# Shaping a minibinder interface, edit by edit

The target is the acetylserotonin O-methyltransferase dimerisation domain-containing protein from Halobacteriaceae.

Target sequence: MRYKPVPPAPDSPDVVSRARDSLPESVDPDVDCCARVMDAVGVDRGTAADWLVFLAALGLLDERDGTYAQSAAAVERGALADAFVERVYGARELVDVLDDDPRTVEDIASRASVLRDAERVARLLAWCQLLGLAERADGGYRVANERR

Starting minibinder sequence: SKFFELFSPDELKELEEQFGITEESVEEAVEAGDVEELEDFMQMMFLFLLRNGLNKLAKEAKEFFEEAIEKAEEVNQ

Predicted structure:
């Protein structure tokens, strides 16, 4: 599915671990996975479903017959950033637009022509910031400064 | 098909409006041998089931779409 859902980015990376850790270590058909994520993240069922699909796309969950369990992958920021760019539609194009100049969400959306939805662009940029691909600057976003 | 009979009229409408999934569009994809589209439909169906609290139907959905994919693969032979 090219247009995989992207939930709103959380305030900290600990929320990603908390969402993943709320699910069983092996598939259990008696578990309501959406309910687990609703409790762990504080979101409604629709958003929880988006979290489940998103985390599976990033390799943090395994899916079997509509149920989810933790994968063996560690929650590691660099690997998640790589998976995000490779597997989330529009993420690579968005990152390629970023440079040292801060740009507004609207400017970035106009430059990333495959992305025609400013709300989705804002969500992707918030995830880029969380994953160390972008940083906030001057009311917009620019490429993350990886210098120590 | 009996699989689509599992859904209410409102659920069928939502499937069509959000994902383009209907009995007709699935049949067209099978006849075209469009395995990639059927795989996309299956993933979109799973998302629909999760969002609507219908994941108890996930096994039936998997069986339906895997059969459709097998038929589409035969078309490509």
């Amino acid at each position: 599915m090219r247009y995989k859902p992207v939930p709103p980015a959380p305030d900290s990376p600990d929320v990603v671990s908390r969402a993943r850790d709320s699910l069983p270590e092996s598939v259990d058909p008696d578990v309501d996975c959406c309910a687990r994520v609703m409790d762990a993240v504080g979101v409604d069922r629709g958003t929880a479903a988006d979290w489940l699909v998103f985390l599976a796309a990033l390799g943090l969950l395994d899916e079997r017959d509509g149920t989810y369990a933790q994968s063996a992958a560690a929650v590691e920021r660099g690997a998640l950033a790589d998976a995000f760019v490779e597997r989330v539609y529009g993420a690579r194009e968005l990152v390629d637009v970023l440079d040292d100049d801060p740009r507004t969400v609207e400017d970035i959306a106009s430059r990333a022509s495959v992305l025609r939805d400013a709300e989705r662009v804002a969500r992707l940029l918030a995830w880029c910031q969380l994953l160390g691909l972008a940083e906030r600057a001057d009311g917009g976003y620019r490429v993350a400064n990886e210098r120590r | 098909s009996k699989f689509f009979e599992l859904f209410s009229p409102d659920e069928l409408k939502e499937l069509e409006e959000q994902f383009g999934i209907t009995e007709e569009s699935v049949e067209e994809a099978v006849e075209a041998g469009d395995v990639e589209e059927l795989e996309d439909f299956m993933q979109m169906m799973f998302l629909f089931l999760l969002r609507n609290g219908l994941n108890k139907l996930a096994k039936e959905a998997k069986e339906f779409f895997e059969e459709a994919i097998e038929k589409a693969e035969e078309v490509n032979q």

All structures and outcomes described here are computed predictions, untested by experiment.

## Helix 4 near target D50, and its surroundings

Design 1 makes the edit L47D in the binder's helix 4. Carrying it, the binder is predicted to be weaker than the starting sequence, which remains the running best. Binder L47 rests against target P5 and A49, whereas the aspartate variant cannot be placed reliably. A plausible explanation is that the edit trades a nonpolar contact for a negative charge close to the target's acidic D50.

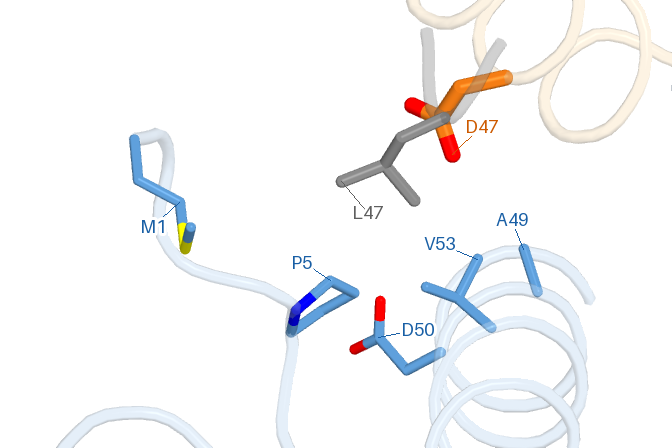
L47D near target P5, A49 and D50, with the old side chain in gray, the new one in orange and target residues in blue. Only one of the repeated predictions is pictured each time, with dashes for its possible hydrogen bonds; only those that persist from model to model count as bonds in the text.

Design 2 combines D34E, L47S and A58F. Together they are a predicted gain for binding and give a new running best. Binder S47 exchanges the leucine's packing for a hydrogen bond to target D50. Binder F58 spreads across target E63, D65 and G66, where alanine reaches only D65, while binder position 34 has no lasting contact in either form.

The binder also shifts: its F19 meets target Y3, its D40 meets Y89, its Q43 moves from M1 to V53, and its L50 leaves C34. With so much changing, this comparison cannot credit any one edit.

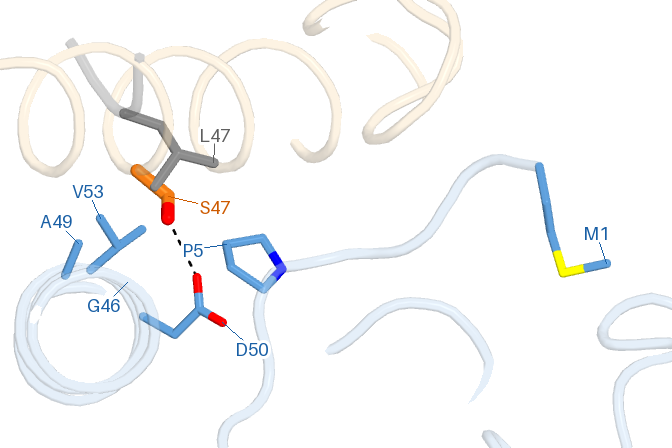
L47S beside target P5, G46, A49 and D50.

Design 3 restores the leucine with S47L. Predicted affinity turns out lower, so serine stays. Binder L47 regains target P5 and A49 but cannot hydrogen bond to D50, and the pose moves, separating binder F19 from target Y3 and binder D40 from target K4. This reversal isolates position 47 and suggests that a small hydrogen-bond donor suits it better than a larger hydrophobic group.

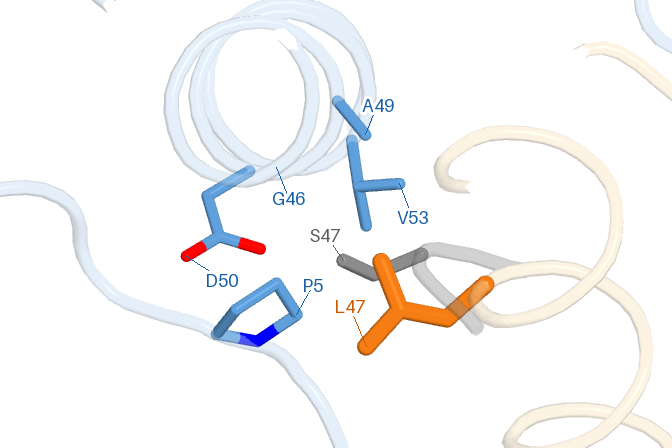
S47L with target P5, A49, D50 and V53.

Design 4 introduces A29S in helix 3. If the binder takes on this edit, its engagement with the target is expected to be enhanced, and the edit is carried forward. Neither residue has a steady contact with the target, although a hydrogen bond appears between binder E37 and target Y89. Any effect is presumably indirect, and the contacts do not show how it arises.

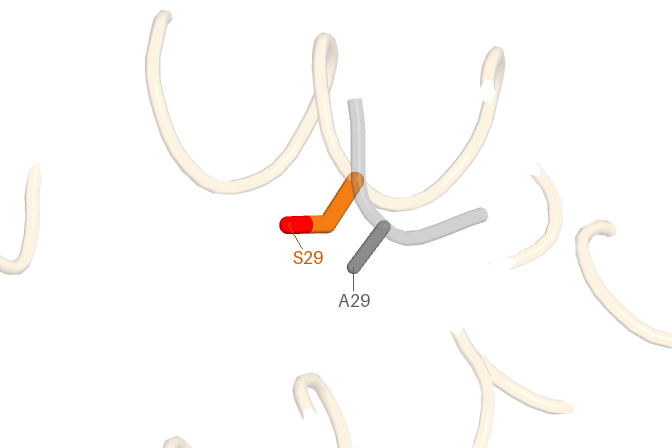
A29S, with no target residue near enough to be drawn.

## Helices 4 and 5 along the target surface from R45 to Y68

Design 5 makes R51F in helix 4. With this edit, the binder is predicted to be far weaker than the running best, and R51 is retained. The arginine hydrogen bonds to target Y3 and lies against Y3 and G46, but with phenylalanine no dependable binding arrangement emerges. The ring offers neither hydrogen-bond donors nor positive charge, both of which may matter so near target Y3 and D50.

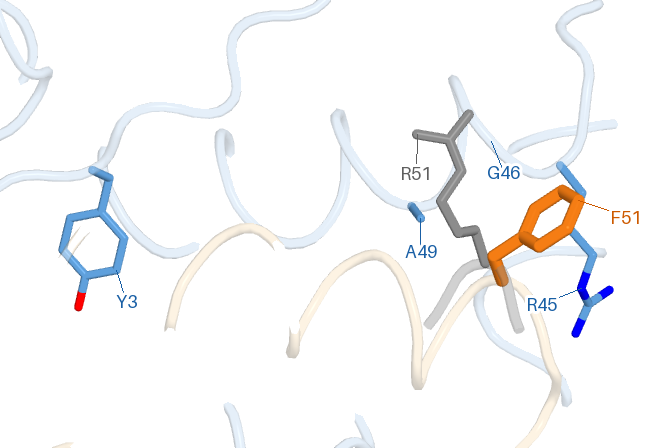
R51F among target Y3, R45, G46 and A49.

Design 6 brings together E16Y, Q43M and L50F. The set reads as a large loss for predicted binding and is dropped. In the running best, binder L50 nestles against target A49, L52 and Y68, binder Q43 contacts target V53, and binder E16 grazes target R2. The edited binder's placement is uncertain. Phenylalanine may be too bulky for the leucine's site, but the other edits could also be responsible.

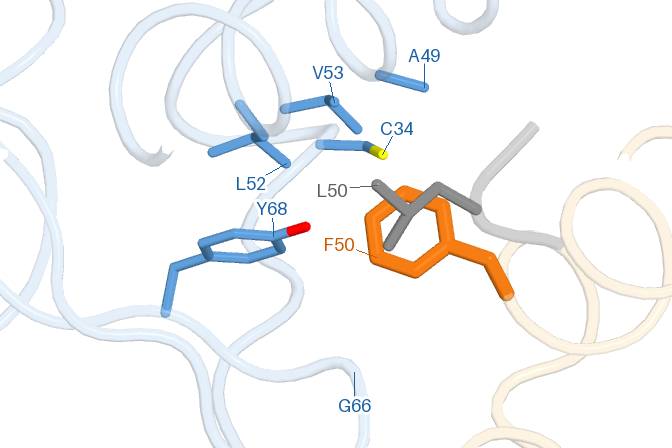
L50F surrounded by target C34, A49, L52 and Y68.

Design 7 combines Q18D, S25M and N55E. Computed affinity comes out lower, and none is kept. Binder N55 hydrogen bonds to the backbone of target G66, whereas E55 only skims R45, D65 and G66. Binder position 18 loses its light touch on target R2 and Y3, and position 25 has no steady contact either way.

Elsewhere, binder E37 and R51 lose their hydrogen bonds to target Y89 and Y3, and binder D40 loses its salt bridge to target K4. Replacing an amide donor with a carboxylate near target D65 is a reasonable suspect, though it is not isolated.

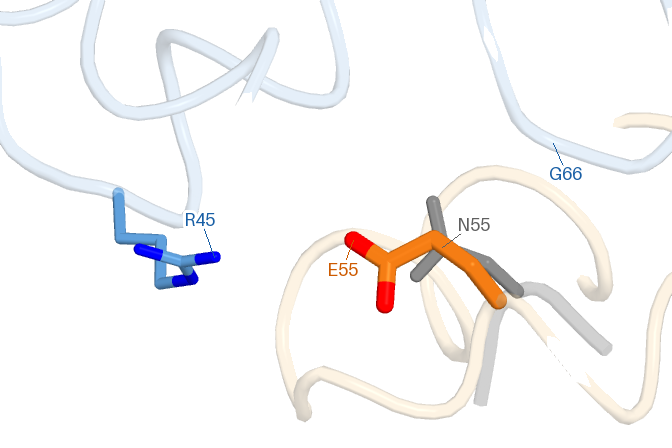
N55E next to target R45 and G66.

Design 8 enlarges a helix 4 aromatic with F46W. This edit is expected to impair engagement, so F46 remains. Both rings merely brush target V53, but the variant loses the hydrogen bond from binder E37 to target Y89 and the salt bridge from binder K62 to target E63. The extra bulk seems to unsettle other contacts without adding useful packing.

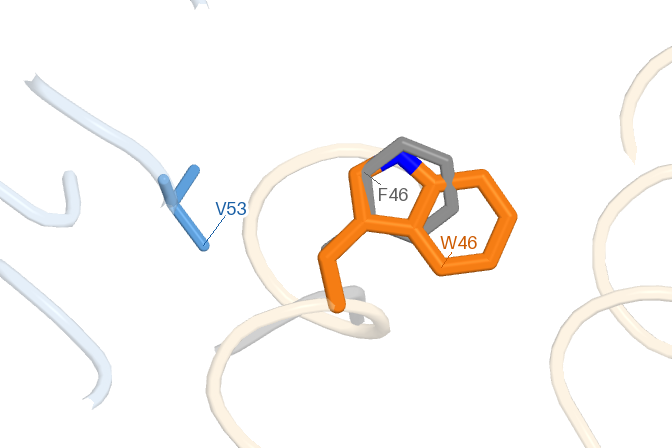
F46W beside target V53.

Design 9 makes E16D, Q18L and L50I. Carrying these, the binder is modelled as far weaker than the running best, which stands. Binder I50 keeps target A49 and Y68 but loses L52. Binder D16 gives up a marginal contact with target R2, while binder L18 gains a backbone-to-backbone hydrogen bond with target Y3. Isoleucine branches closer to the backbone than leucine, so shape at position 50 may matter, although the accompanying edits leave the cause open.

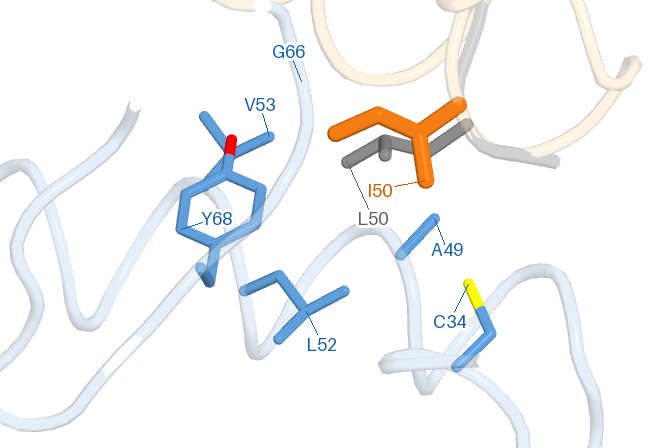
L50I with target A49, L52, V53 and Y68.

## The patch around target Y3 and Y89

Design 10 combines F19Q, D40K and F58L. These amount to a large predicted loss for binding and are set aside. Beforehand, binder F19 contacts target Y3, binder D40 pairs with target K4 and touches Y89, and binder F58 covers target E63, D65 and G66. Afterwards, the complex is too uncertain to assign contacts. Removing the aromatic rings could cost packing, and lysine could repel target K4, but these effects cannot be separated.

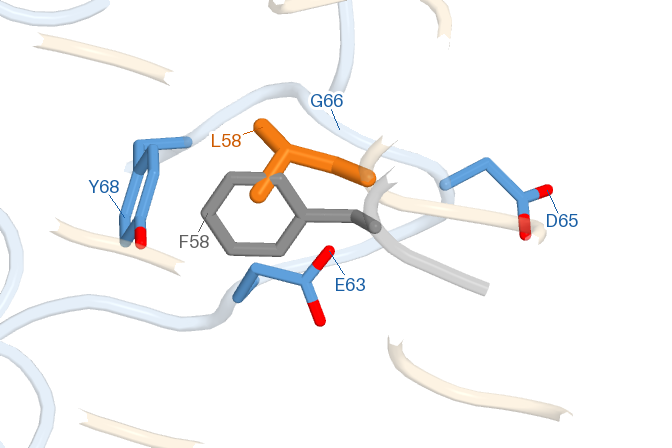
F58L facing target E63, D65, G66 and Y68.

Design 11 makes the single edit D40F in helix 4. Modelled affinity turns out higher, making this the running best. Binder position 40 gives up its salt bridge to target K4, keeps Y89 and adds packing against P5 and R120. A broad nonpolar ring can lie against proline, tyrosine and the long arginine side chain, which here appears to be worth more than the charge pair.

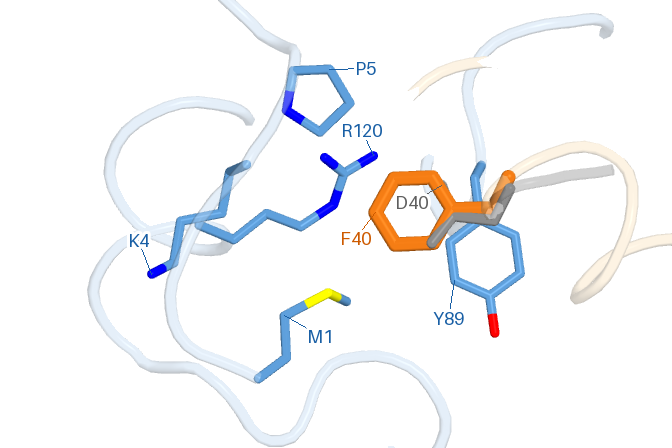
D40F among target K4, P5, Y89 and R120.

Design 12 introduces Q18K, F19Q and F40Y. If the binder adopts them, its engagement is expected to suffer, so they are not carried forward. Binder K18 and Q19 both lose touch with target Y3. Binder Y40 contacts target K4 and Y89, giving up P5 and R120. The cost could come from helix 2 releasing Y3, from the added hydroxyl redirecting the ring, or from both.

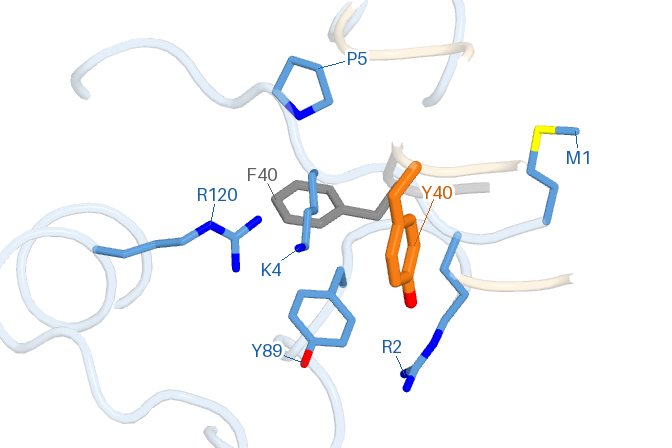
F40Y near target K4, P5, Y89 and R120.

Design 13 combines L6K, Q18D and L57F. With these edits, the binder is predicted to be stronger than the running best and replaces it. Binder Q18 only grazes target Y3, whereas D18 forms a hydrogen bond with it, backbone to backbone. Binder positions 6 and 57 have no steady target contact before or after.

The new bond may help, but it does not establish a preference for aspartate. Leucine makes the same bond in design 9, and aspartate fails to make it in design 7.

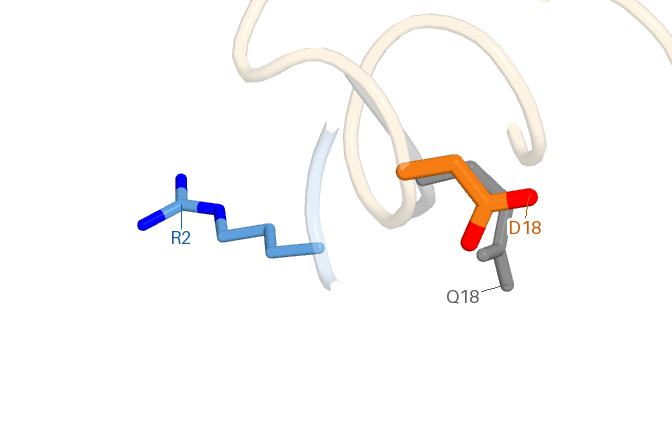
Q18D beside target R2.

## The contact face of helix 4

Design 14 makes S47Y. The predicted result is a large loss for binding, and S47 stays. Like serine, the tyrosine hydrogen bonds to target D50, and it adds packing against M1, P5, A49 and V53. However, the binder shifts: its E36 and E37 lose their packing and hydrogen bond, respectively, with target Y89, and its F40 leaves target P5.

New contacts from binder E37 and F40 to target R2, and from binder L50 to target C34, apparently fail to compensate. As with leucine, a larger residue at position 47 seems to gain local contact by displacing the rest of the interface.

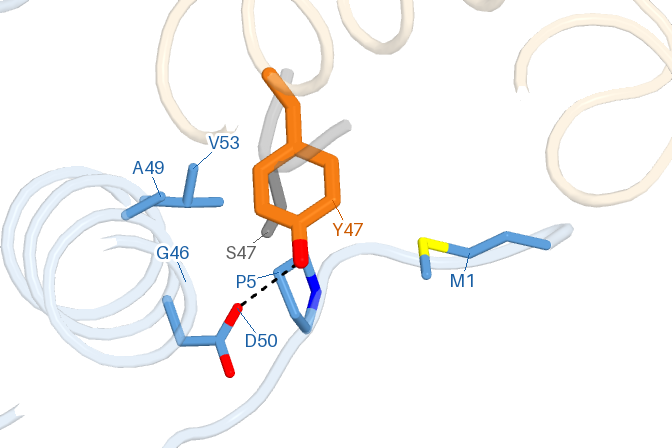
S47Y amid target M1, P5, A49, D50 and V53.

Design 15 brings back the aspartate with F40D. Predicted affinity is lower, and F40 is retained. The phenylalanine now contacts target Y3, P5, Y89 and R120, while aspartate touches Y89 and forms a salt bridge with R120. Together with design 11, this suggests that aromatic packing outweighs a salt bridge here, whether the target partner is K4 or R120.

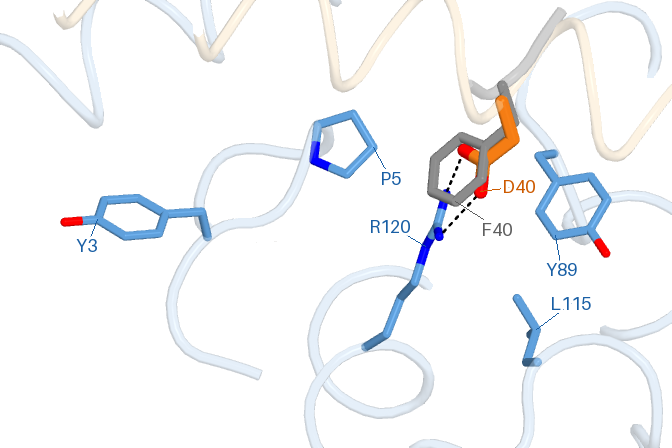
F40D with target Y3, P5, Y89 and R120.

Design 16 shortens a side chain with L50A. If the binder takes this edit, engagement is expected to be severely impaired, so leucine remains. Binder L50 fits against target A49, L52 and Y68, whereas alanine makes only glancing contact with C34, R45 and A49. Added packing between binder N55 and target G66 does not make up the difference. This single edit supports the inference that the hydrophobic site needs filling.

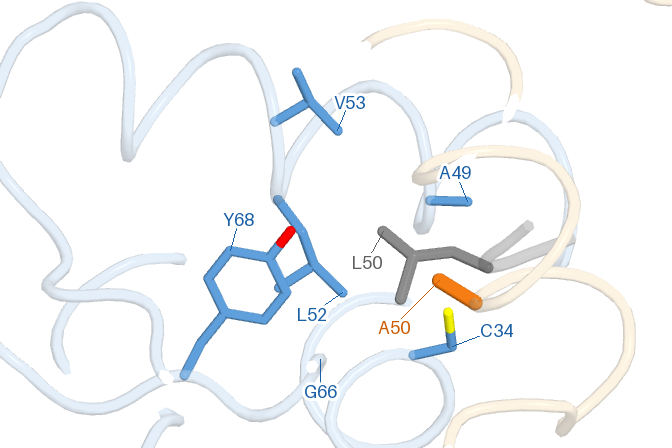
L50A facing target C34, A49, L52 and Y68.

## Helix 5 opposite target E63

Design 17 makes K62S. Carrying it, the binder is predicted to be far weaker than the running best, which keeps its lysine. Binder K62 forms a salt bridge with target E63, but the short, neutral serine finds no steady partner. Binder M44 also loses contact with target Y3. The charge pair may therefore help hold the wider interface in place.

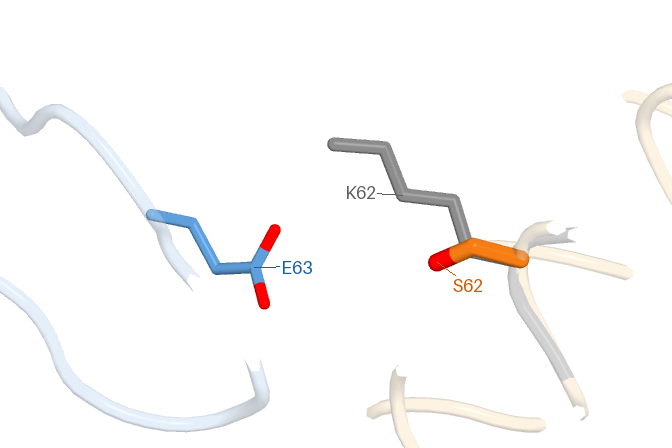
K62S opposite target E63.

Design 18 makes K62R. This edit is predicted to be about neutral for binding, and the running best is unchanged. Arginine preserves the salt bridge with target E63. Read alongside the serine variant, this suggests that binder position 62 needs reach and positive charge, which either lysine or arginine can supply.

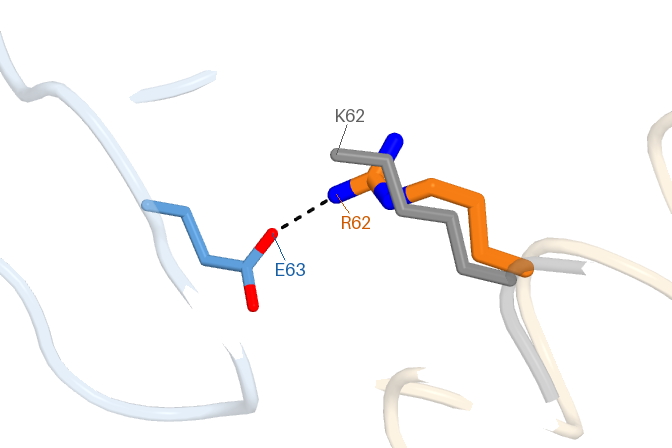
K62R opposite target E63.

## The interface as a whole

The overall best is design 13, which carries L6K, Q18D, A29S, D34E, D40F, L47S, L57F and A58F relative to the start. It is predicted to bind far better than the starting minibinder, and its interface is modelled with confidence.

Final sequence: SKFFEKFSPDELKELEEDFGITEESVEESVEAGEVEELEFFMQMMFSFLLRNGLNKFFKEAKEFFEEAIEKAEEVNQ

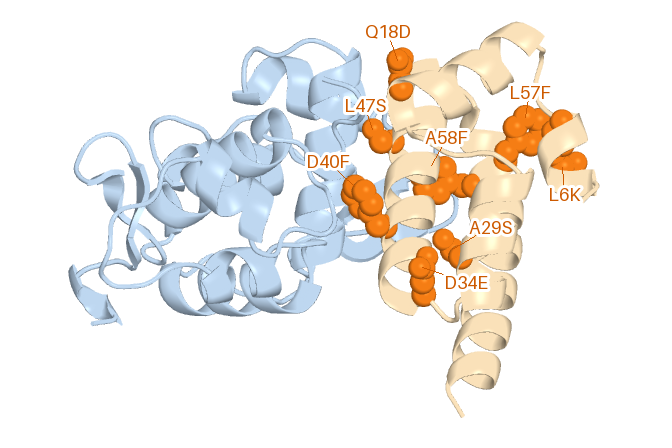
The final complex, with the target in pale blue, the binder in pale orange and side chains that differ from the start as orange spheres.

The predictions favor an interface centred on binder helix 4. Position 40 does best with phenylalanine against target Y3, P5, Y89 and R120. Position 47 suits a small donor, serine, facing target D50, and position 50 suits leucine against target A49, L52 and Y68. Position 51 favors arginine, which in the final model bonds to the backbone of target G46 and pairs with D50. On helix 5, position 62 calls for lysine or arginine opposite target E63.

Other contacts are present in the best model without having been isolated by single edits. Binder F58 covers target E63, D65 and G66, and binder N55 and D18 hydrogen bond to the target backbone at G66 and Y3, respectively. Binder E36 and E37 meet target Y89, binder Q43 meets target V53, and binder M44 meets target Y3 and P5.

In the binder, the predictions argue against an acidic or bulky residue at 47, aspartate at 40, tryptophan at 46, shrinking the leucine at 50, and replacing the long, positive side chains at 51 and 62 with neutral ones. They favor added bulk where it extends packing while leaving the surrounding contacts in place.